Interviewer: What is the target, and where is its site?

Designer: It is a LexA repressor DNA-binding domain-containing protein from Gilliamella. The site is mostly helical, with a few loop residues.

Interviewer: The target sequence is: MTELTKKQKNVLDAIKEFIKTNGYPPTRSEMASFFNYKSTNAIECFFKSLQKKGHIKIIKGIARGIILVDREV

The starting antibody Fv, numbered sequentially along each chain, is: VH: EVQLVESGGNLVQPGGSLRLSCEVSGFNMDVNFLSWVRQAPGQGLEWLSIIRPMDVTFYAESVKDRFTISRPDSKNTLYLQMNSLRAEDTGTYFCARARLTPHSPLDVWGQGTTVTVSS VL: DIQMTQSPSSLSASVGDRVTITCQASQDISKKLNWYQQKPGKAPKLLIYGASKLHTGVSSKFSGSGSGTHFTLTISSLQPEDIATYYCQQNKSNVYSFGGGTKVEIK

Predicted complex (target, then binder):
Amino acid sequence: MTELTKKQKNVLDAIKEFIKTNGYPPTRSEMASFFNYKSTNAIECFFKSLQKKGHIKIIKGIARGIILVDREV
Amino acid sequence: EVQLVESGGNLVQPGGSLRLSCEVSGFNMDVNFLSWVRQAPGQGLEWLSIIRPMDVTFYAESVKDRFTISRPDSKNTLYLQMNSLRAEDTGTYFCARARLTPHSPLDVWGQGTTVTVSS
Amino acid sequence: DIQMTQSPSSLSASVGDRVTITCQASQDISKKLNWYQQKPGKAPKLLIYGASKLHTGVSSKFSGSGSGTHFTLTISSLQPEDIATYYCQQNKSNVYSFGGGTKVEIK
């Protein structure tokens, strides 16, 4: 399994914390705002990397379409 | 259990420096917002600083250039470095957490640590 | 910076009274307004967030309303345990600010 960068780990942990607190996954807009990005492009890249490394699944066409993968589900 | 515990408050002379610590537990502080808030004796609350994800920092104008908020990697500790201290910096200093939510209220507070700046 | 003006600065009321505290923002902050209670010698405690949302474990005698620049906190029936100073706080911008506080006492 490929190791996450510090930034990738923080994005994954932020997704987990958001779900724990709210009961549903964050949108890309919410994540961009929390990380002080001007657009969702960086967040989209993080999501794709996290999916490629097996940490999340992205459900296309759904704004909150993120499922955590691994032993934590 | 989420906990914040401040320490490092002391008596210092004007012009001196002091570093406050806030030990955090129960959450990943790197992906949460953390603030310092102070209260002079008999006065209201004054927000001082916030550190956000990606270690983006913001400061109240009153402490900009004198105070530095930080949270170094591999520690569960938030710091406030205070330089060029003045008598008006006397007060109780709280650390507080804003959750990673759309509204981000300060939902958990420490008990505070007291700083006295006098000659 | 967004300035928060709180009124009154202090008030006295009788047990059972309905108490209203107001907070005015120097610019539109939408609903990015929180209310805190602080008892003497204690840390502040979150009551209301997002102008009107009750924080978990807080009594429903507290309620908040408002949007834009004018906000209120209401205590429906004042009791001795509600003696405290109440603060509003905006989080619309990355630079937060508190109102000056309202000290609430029992006559």

Are the results measured?

Designer: No, every structure and binding effect here is a computational prediction. Each variant is compared with the reference, the best design so far. The starting design has no reliable pose on the target.

Interviewer: What does heavy-chain N32H/M54P/L100D do?

Designer: The modelled interaction gets weaker. The mutations span all three heavy-chain CDRs, and without a dependable pose, no contact explains the loss.

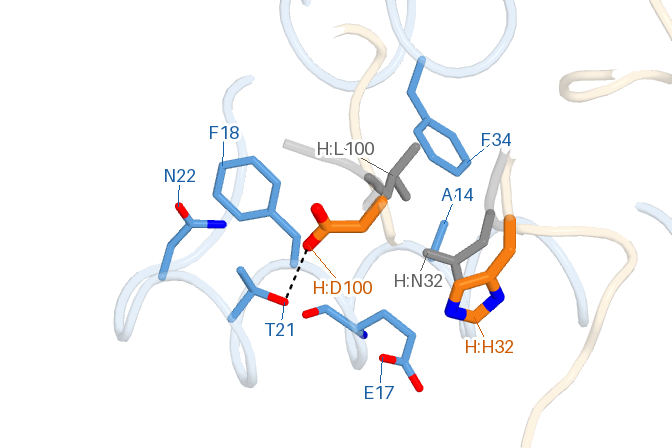
Heavy-chain L100D and N32H near target A14, E17 and F34, with old side chains gray, new ones orange and target residues blue. In every panel, a dashed line is a polar contact in that particular model; a bond that most other predictions lack is treated as absent in the text.

Interviewer: And heavy-chain N28D/N32T/L100V?

Designer: It is expected to hurt. CDR-H1 gains an acid and a CDR-H3 leucine shrinks, but the pose stays uncertain and their effects cannot be separated.

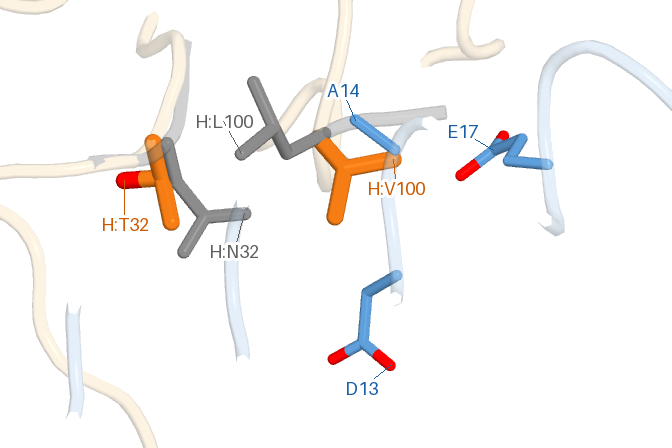
Heavy-chain L100V and N32T near target D13, A14 and E17, with the old binder laid onto the new pose.

Interviewer: What about heavy-chain M54V?

Designer: The prediction hardly moves. A short, branched side chain replaces a flexible one in CDR-H2, and the placement remains unresolved.

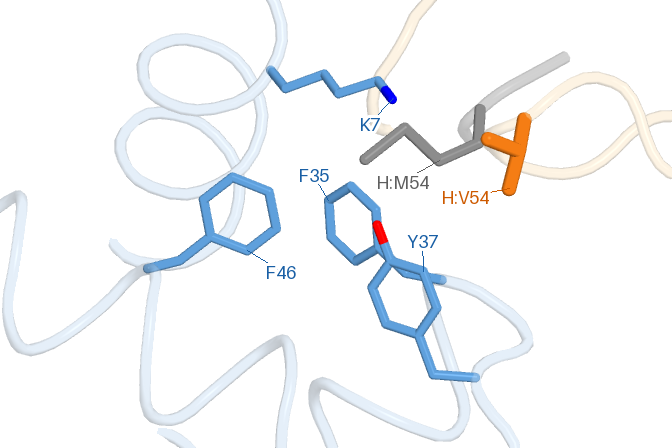
Heavy-chain M54V near target K7, F35, Y37 and F46.

Interviewer: Heavy-chain F33N?

Designer: The modelled interaction stays about the same. Trading this CDR-H1 ring for a small amide yields no trustworthy contacts.

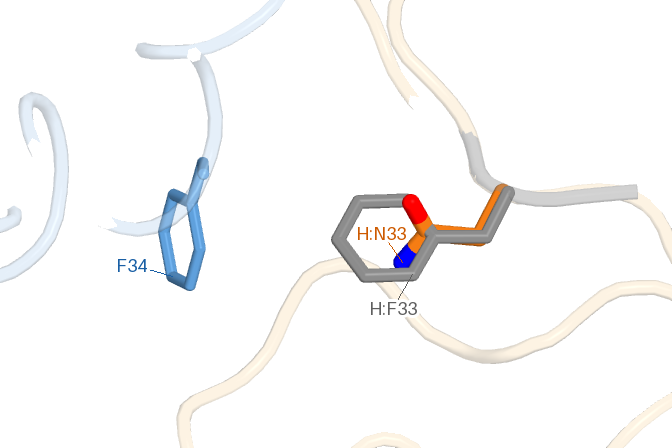
Heavy-chain F33N beside target F34.

Interviewer: How does heavy-chain L100R fare?

Designer: It weakens the modelled interaction. There is no clear pose to explain why, though every variant replacing this leucine so far has done worse.

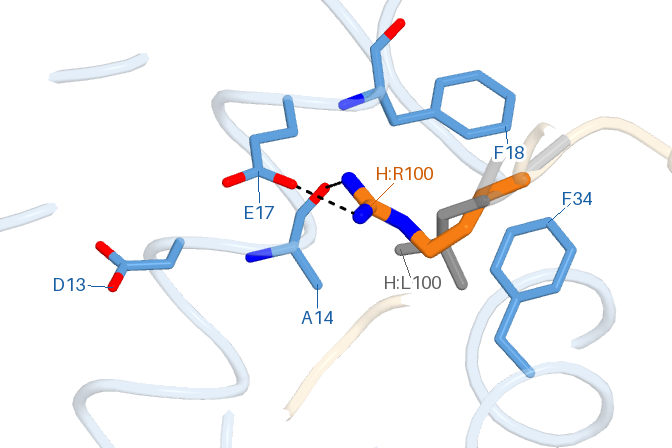
Heavy-chain L100R near target A14, E17, F18 and F34.

Interviewer: And heavy-chain N28Y/D30W/V31T?

Designer: It is expected to make little difference. CDR-H1 becomes more aromatic and loses an acid, yet the binder finds no definite position.

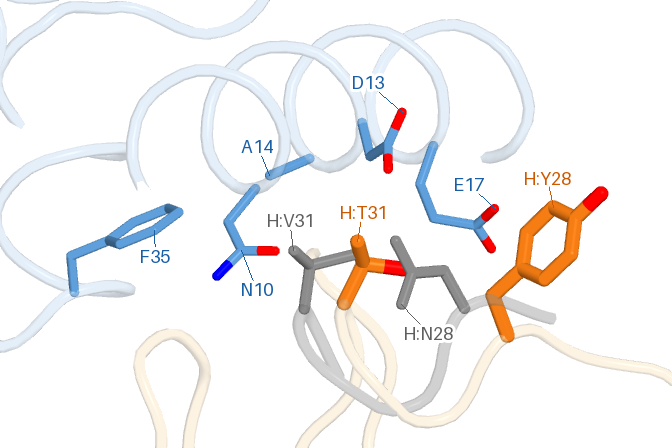
Heavy-chain V31T and N28Y near target N10, D13, A14 and E17.

Interviewer: What about heavy-chain F33Y?

Designer: Predicted binding is essentially unchanged. Adding a hydroxyl to the ring leaves the pose unsettled, and the start remains the reference.

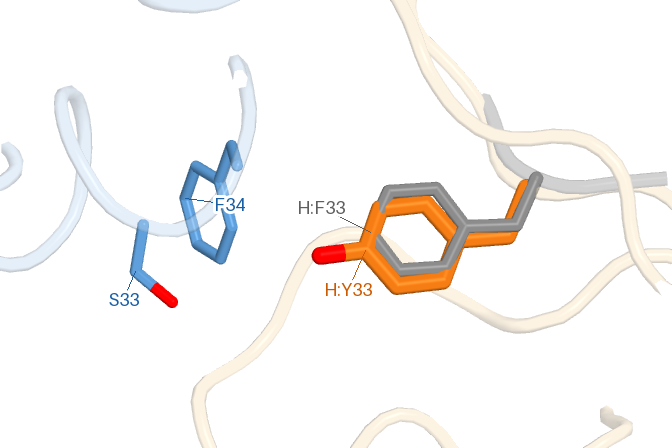
Heavy-chain F33Y beside target S33 and F34.

Interviewer: Heavy-chain S104L?

Designer: The modelled interaction gets stronger, and this variant becomes the reference. A credible pose appears, with the new CDR-H3 leucine against target F34. Leucine probably offers that ring a nonpolar surface that the small, polar serine cannot.

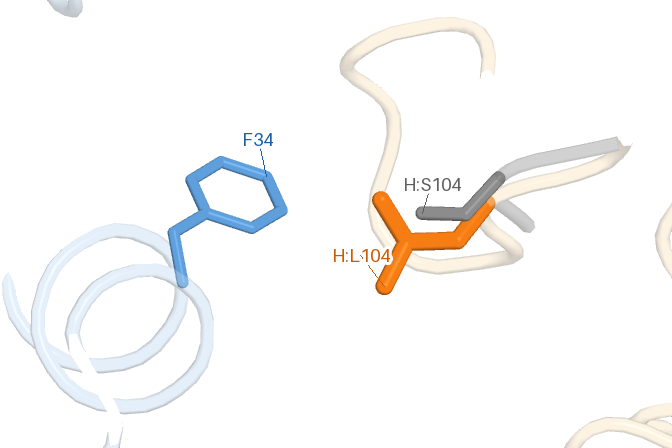
Heavy-chain S104L beside target F34.

Interviewer: What does heavy-chain P102L do?

Designer: It is expected to help, and is carried forward. Both residues rest against target E30, so the visible differences lie elsewhere. Heavy-chain V31 now meets target E17, and heavy-chain M54 meets target N10. Meanwhile heavy-chain N28 loses its hydrogen bond to target D13, and heavy-chain L100 leaves target A14. Replacing the rigid proline may let CDR-H3 settle differently in this background.

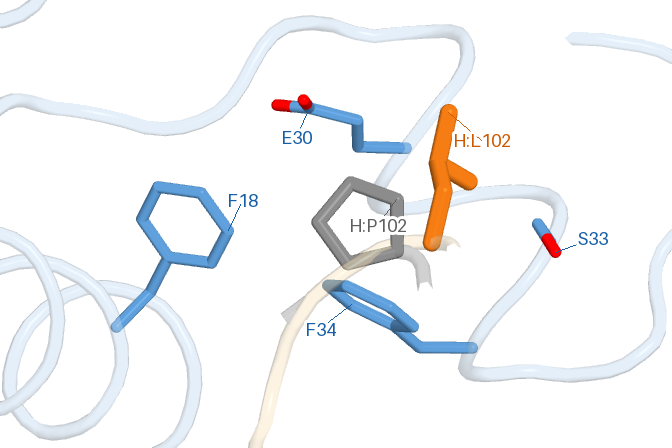
Heavy-chain P102L near target F18, E30, S33 and F34.

Interviewer: And heavy-chain L102K?

Designer: The modelled interaction gets weaker. Leucine lies against target E30, whereas lysine only grazes target E30 and F34 and forms no salt bridge. Heavy-chain R52 also loses its packing with target N36. Close fit seems to matter more here than an opposite charge.

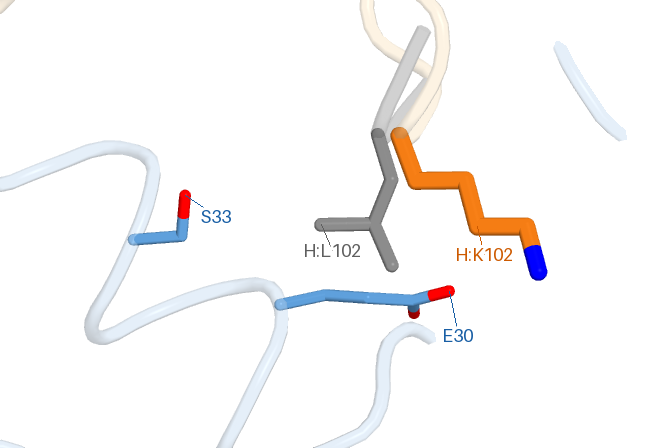
Heavy-chain L102K near target E30 and S33.

Interviewer: How about heavy-chain R52K/M54D/L102P?

Designer: This combination is expected to hurt. In CDR-H2, arginine hydrogen-bonds to the backbone of target S33 and F34 and leans on target N36, while lysine scarcely reaches them. Aspartate keeps methionine's contact with target F35 but loses target K7 and N10. Proline retains target E30 and adds target F18, while heavy-chain V31 and N32 lose target E17. No single mutation can be blamed.

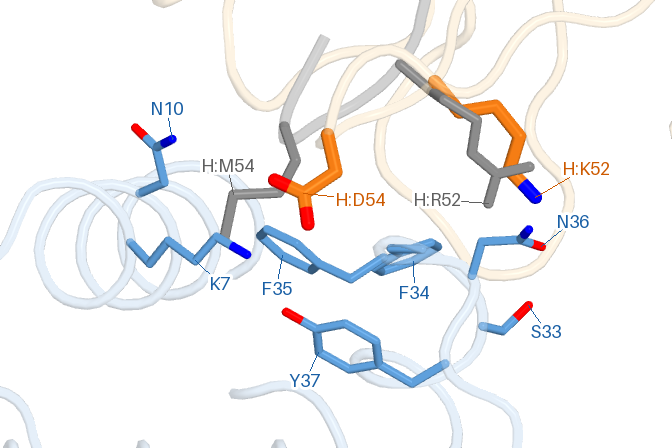
Heavy-chain M54D and R52K near target K7, N10, S33, F34, F35 and N36.

Interviewer: Heavy-chain T101I?

Designer: The modelled interaction becomes far weaker. This CDR-H3 threonine only brushes target N22 and F34, yet with isoleucine the pose is no longer reliable. Such light contacts do not explain so large a loss.

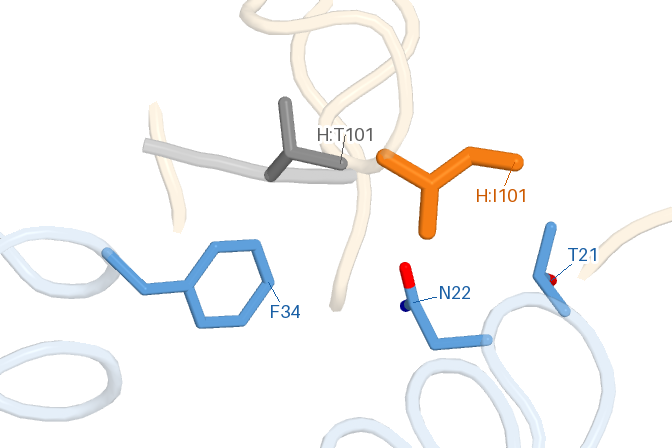
Heavy-chain T101I near target T21, N22 and F34.

Interviewer: What happens with heavy-chain R52E?

Designer: It is expected to hurt greatly, and leaves no dependable pose. Glutamate cannot donate the hydrogen bonds that arginine makes to the backbone of target S33 and F34. Since the lysine-containing variant also loses them, arginine's reach and guanidinium group probably matter beyond charge alone.

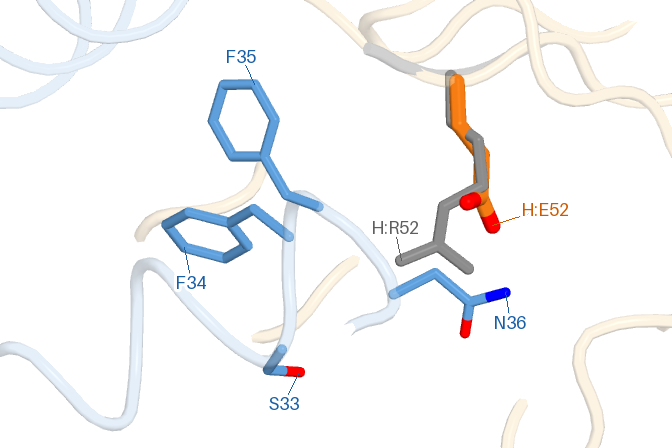
Heavy-chain R52E laid onto the earlier pose, near target S33, F34, F35 and N36.

Interviewer: And heavy-chain V56F/L102F/L104A?

Designer: The modelled interaction gets much weaker, and the placement becomes uncertain. Bulky rings replace a valine that skims target N36 and a leucine against target E30, while alanine replaces the leucine now lightly touching target F34. Crowding or lost nonpolar surface could each contribute.

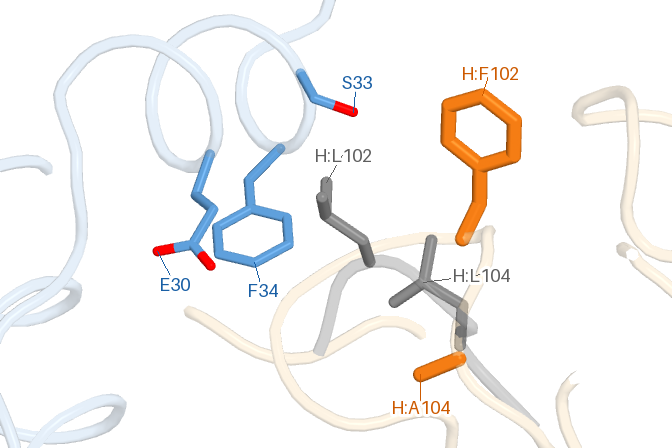
Heavy-chain L102F and L104A laid onto the earlier pose, near target E30, S33 and F34.

Interviewer: What about heavy-chain N32M?

Designer: It strengthens the modelled interaction and joins S104L and P102L in the reference. Asparagine's hydrogen bond to target E17 gives way to methionine packing against that residue, plausibly along its carbon stem. Hydrogen bonds form from heavy-chain N28 to target D13 and from heavy-chain R99 to target N22. In exchange, heavy-chain V31, R52 and M54 lose packing with target E17, N36 and K7, respectively.

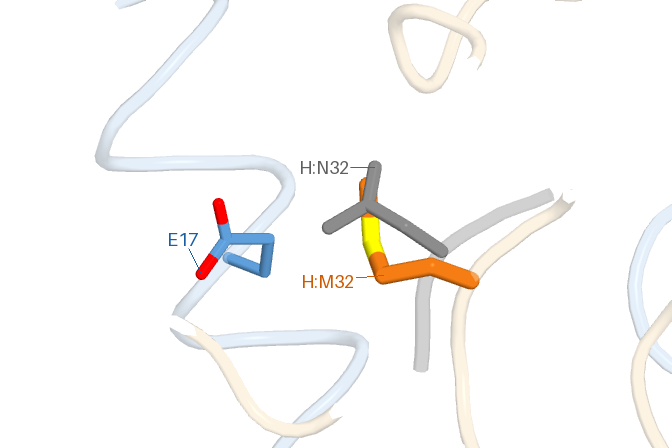
Heavy-chain N32M beside target E17.

Interviewer: Heavy-chain P53L/L102P/P105K?

Designer: Together they are expected to help, giving a new reference. In CDR-H2, proline touches target F35, whereas leucine spans target F34 and F35, a natural match for their rings. The restored heavy-chain P102 meets target F18 instead of E30, and heavy-chain position 105 has no lasting contact either way.

Heavy-chain V31 regains target E17 but leaves target N10, and heavy-chain R52 both packs against and hydrogen-bonds to target N36. The hydrogen bonds just gained by heavy-chain N28 and R99 disappear. The broader aromatic contact may contribute, but the credit belongs to the set.

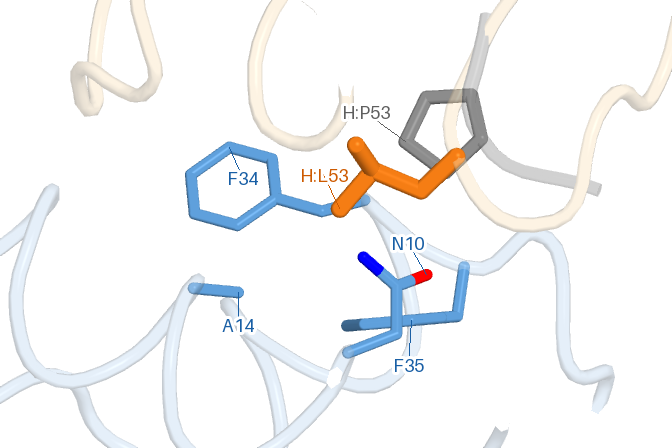
Heavy-chain P53L near target N10, A14, F34 and F35.

Interviewer: How does heavy-chain M54D/V56P with light-chain K31N fare?

Designer: The modelled interaction is far weaker, with no trustworthy pose. In the reference, the methionine lies against target K7, N10 and F35, and the valine against target N36, while the CDR-L1 lysine makes no steady contact. An acid and a proline may disrupt CDR-H2 packing, though neither is isolated.

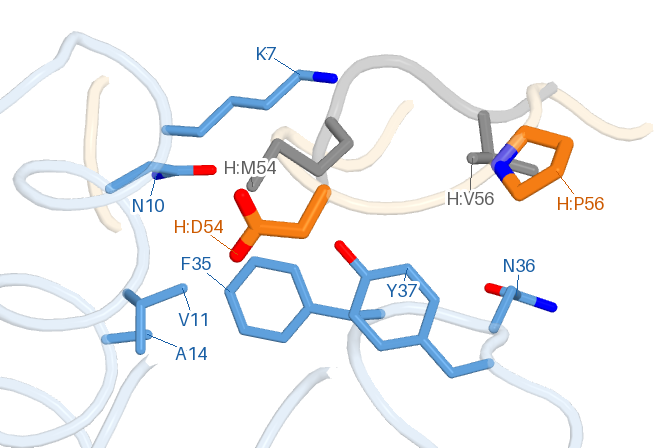
Heavy-chain M54D and V56P laid onto the earlier pose, near target K7, N10, F35 and N36.

Interviewer: And heavy-chain L100V?

Designer: It is expected to hurt badly. Leucine bridges target A14 and F34, and its backbone hydrogen-bonds to target N22. Valine keeps only target F34. Heavy-chain T101 gains contact with target T21, but heavy-chain R52 loses its hydrogen bond to target N36. Valine appears too short, and the earlier charged replacements suggest that nonpolar character matters too.

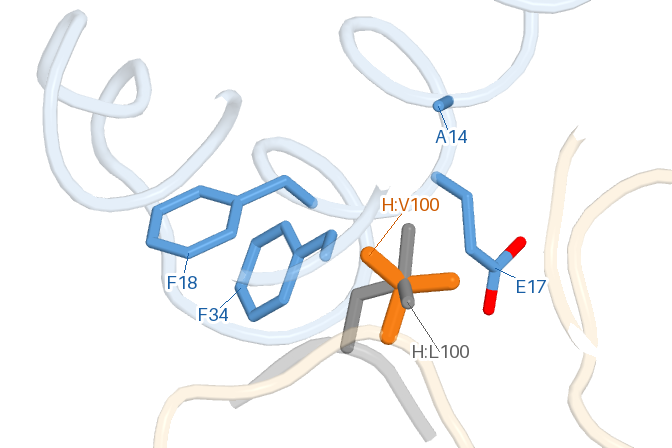
Heavy-chain L100V near target A14, E17, F18 and F34.

Interviewer: Which design is best overall?

Designer: The one carrying heavy-chain N32M/P53L/S104L/P105K, with position 102 back to proline. Its modelled interaction is far stronger than the start's, and its predicted pose is reliable.

Its sequence is: VH: EVQLVESGGNLVQPGGSLRLSCEVSGFNMDVMFLSWVRQAPGQGLEWLSIIRLMDVTFYAESVKDRFTISRPDSKNTLYLQMNSLRAEDTGTYFCARARLTPHLKLDVWGQGTTVTVSS VL: DIQMTQSPSSLSASVGDRVTITCQASQDISKKLNWYQQKPGKAPKLLIYGASKLHTGVSSKFSGSGSGTHFTLTISSLQPEDIATYYCQQNKSNVYSFGGGTKVEIK

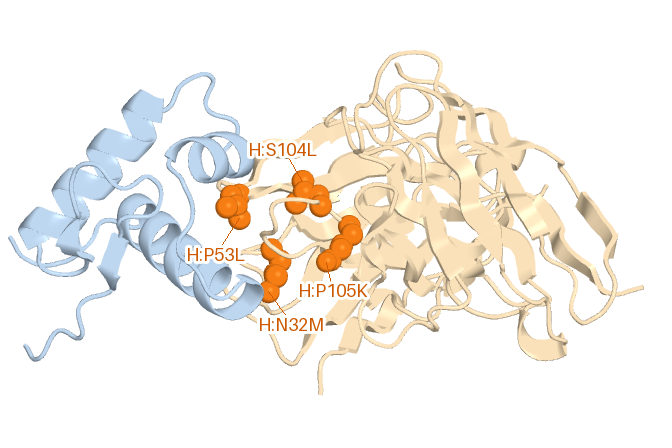
The final complex, with the target pale blue, the binder pale orange and side chains that differ from the start as orange spheres.

Interviewer: What does this target want from a binder?

Designer: The predictions favor nonpolar side chains around target A14, F34 and F35, supplied by heavy-chain L100, L53 and M54. They also favor leucine at heavy-chain 104, which first brings a clear pose although its contact later fades, and methionine at heavy-chain 32, beside V31, against target E17.

Among polar contacts, they favor arginine at heavy-chain 52, bonding to target N36 and the S33 backbone. Salt bridges from heavy-chain R99 to target E17 and from heavy-chain framework D73 to target K6 also appear, though no variant tests them.

In the heavy chain, the predictions argue against shortening or charging L100, glutamate at 52, isoleucine at 101 and lysine at 102. Aspartate at 54 is suspect too, but appears only alongside other mutations.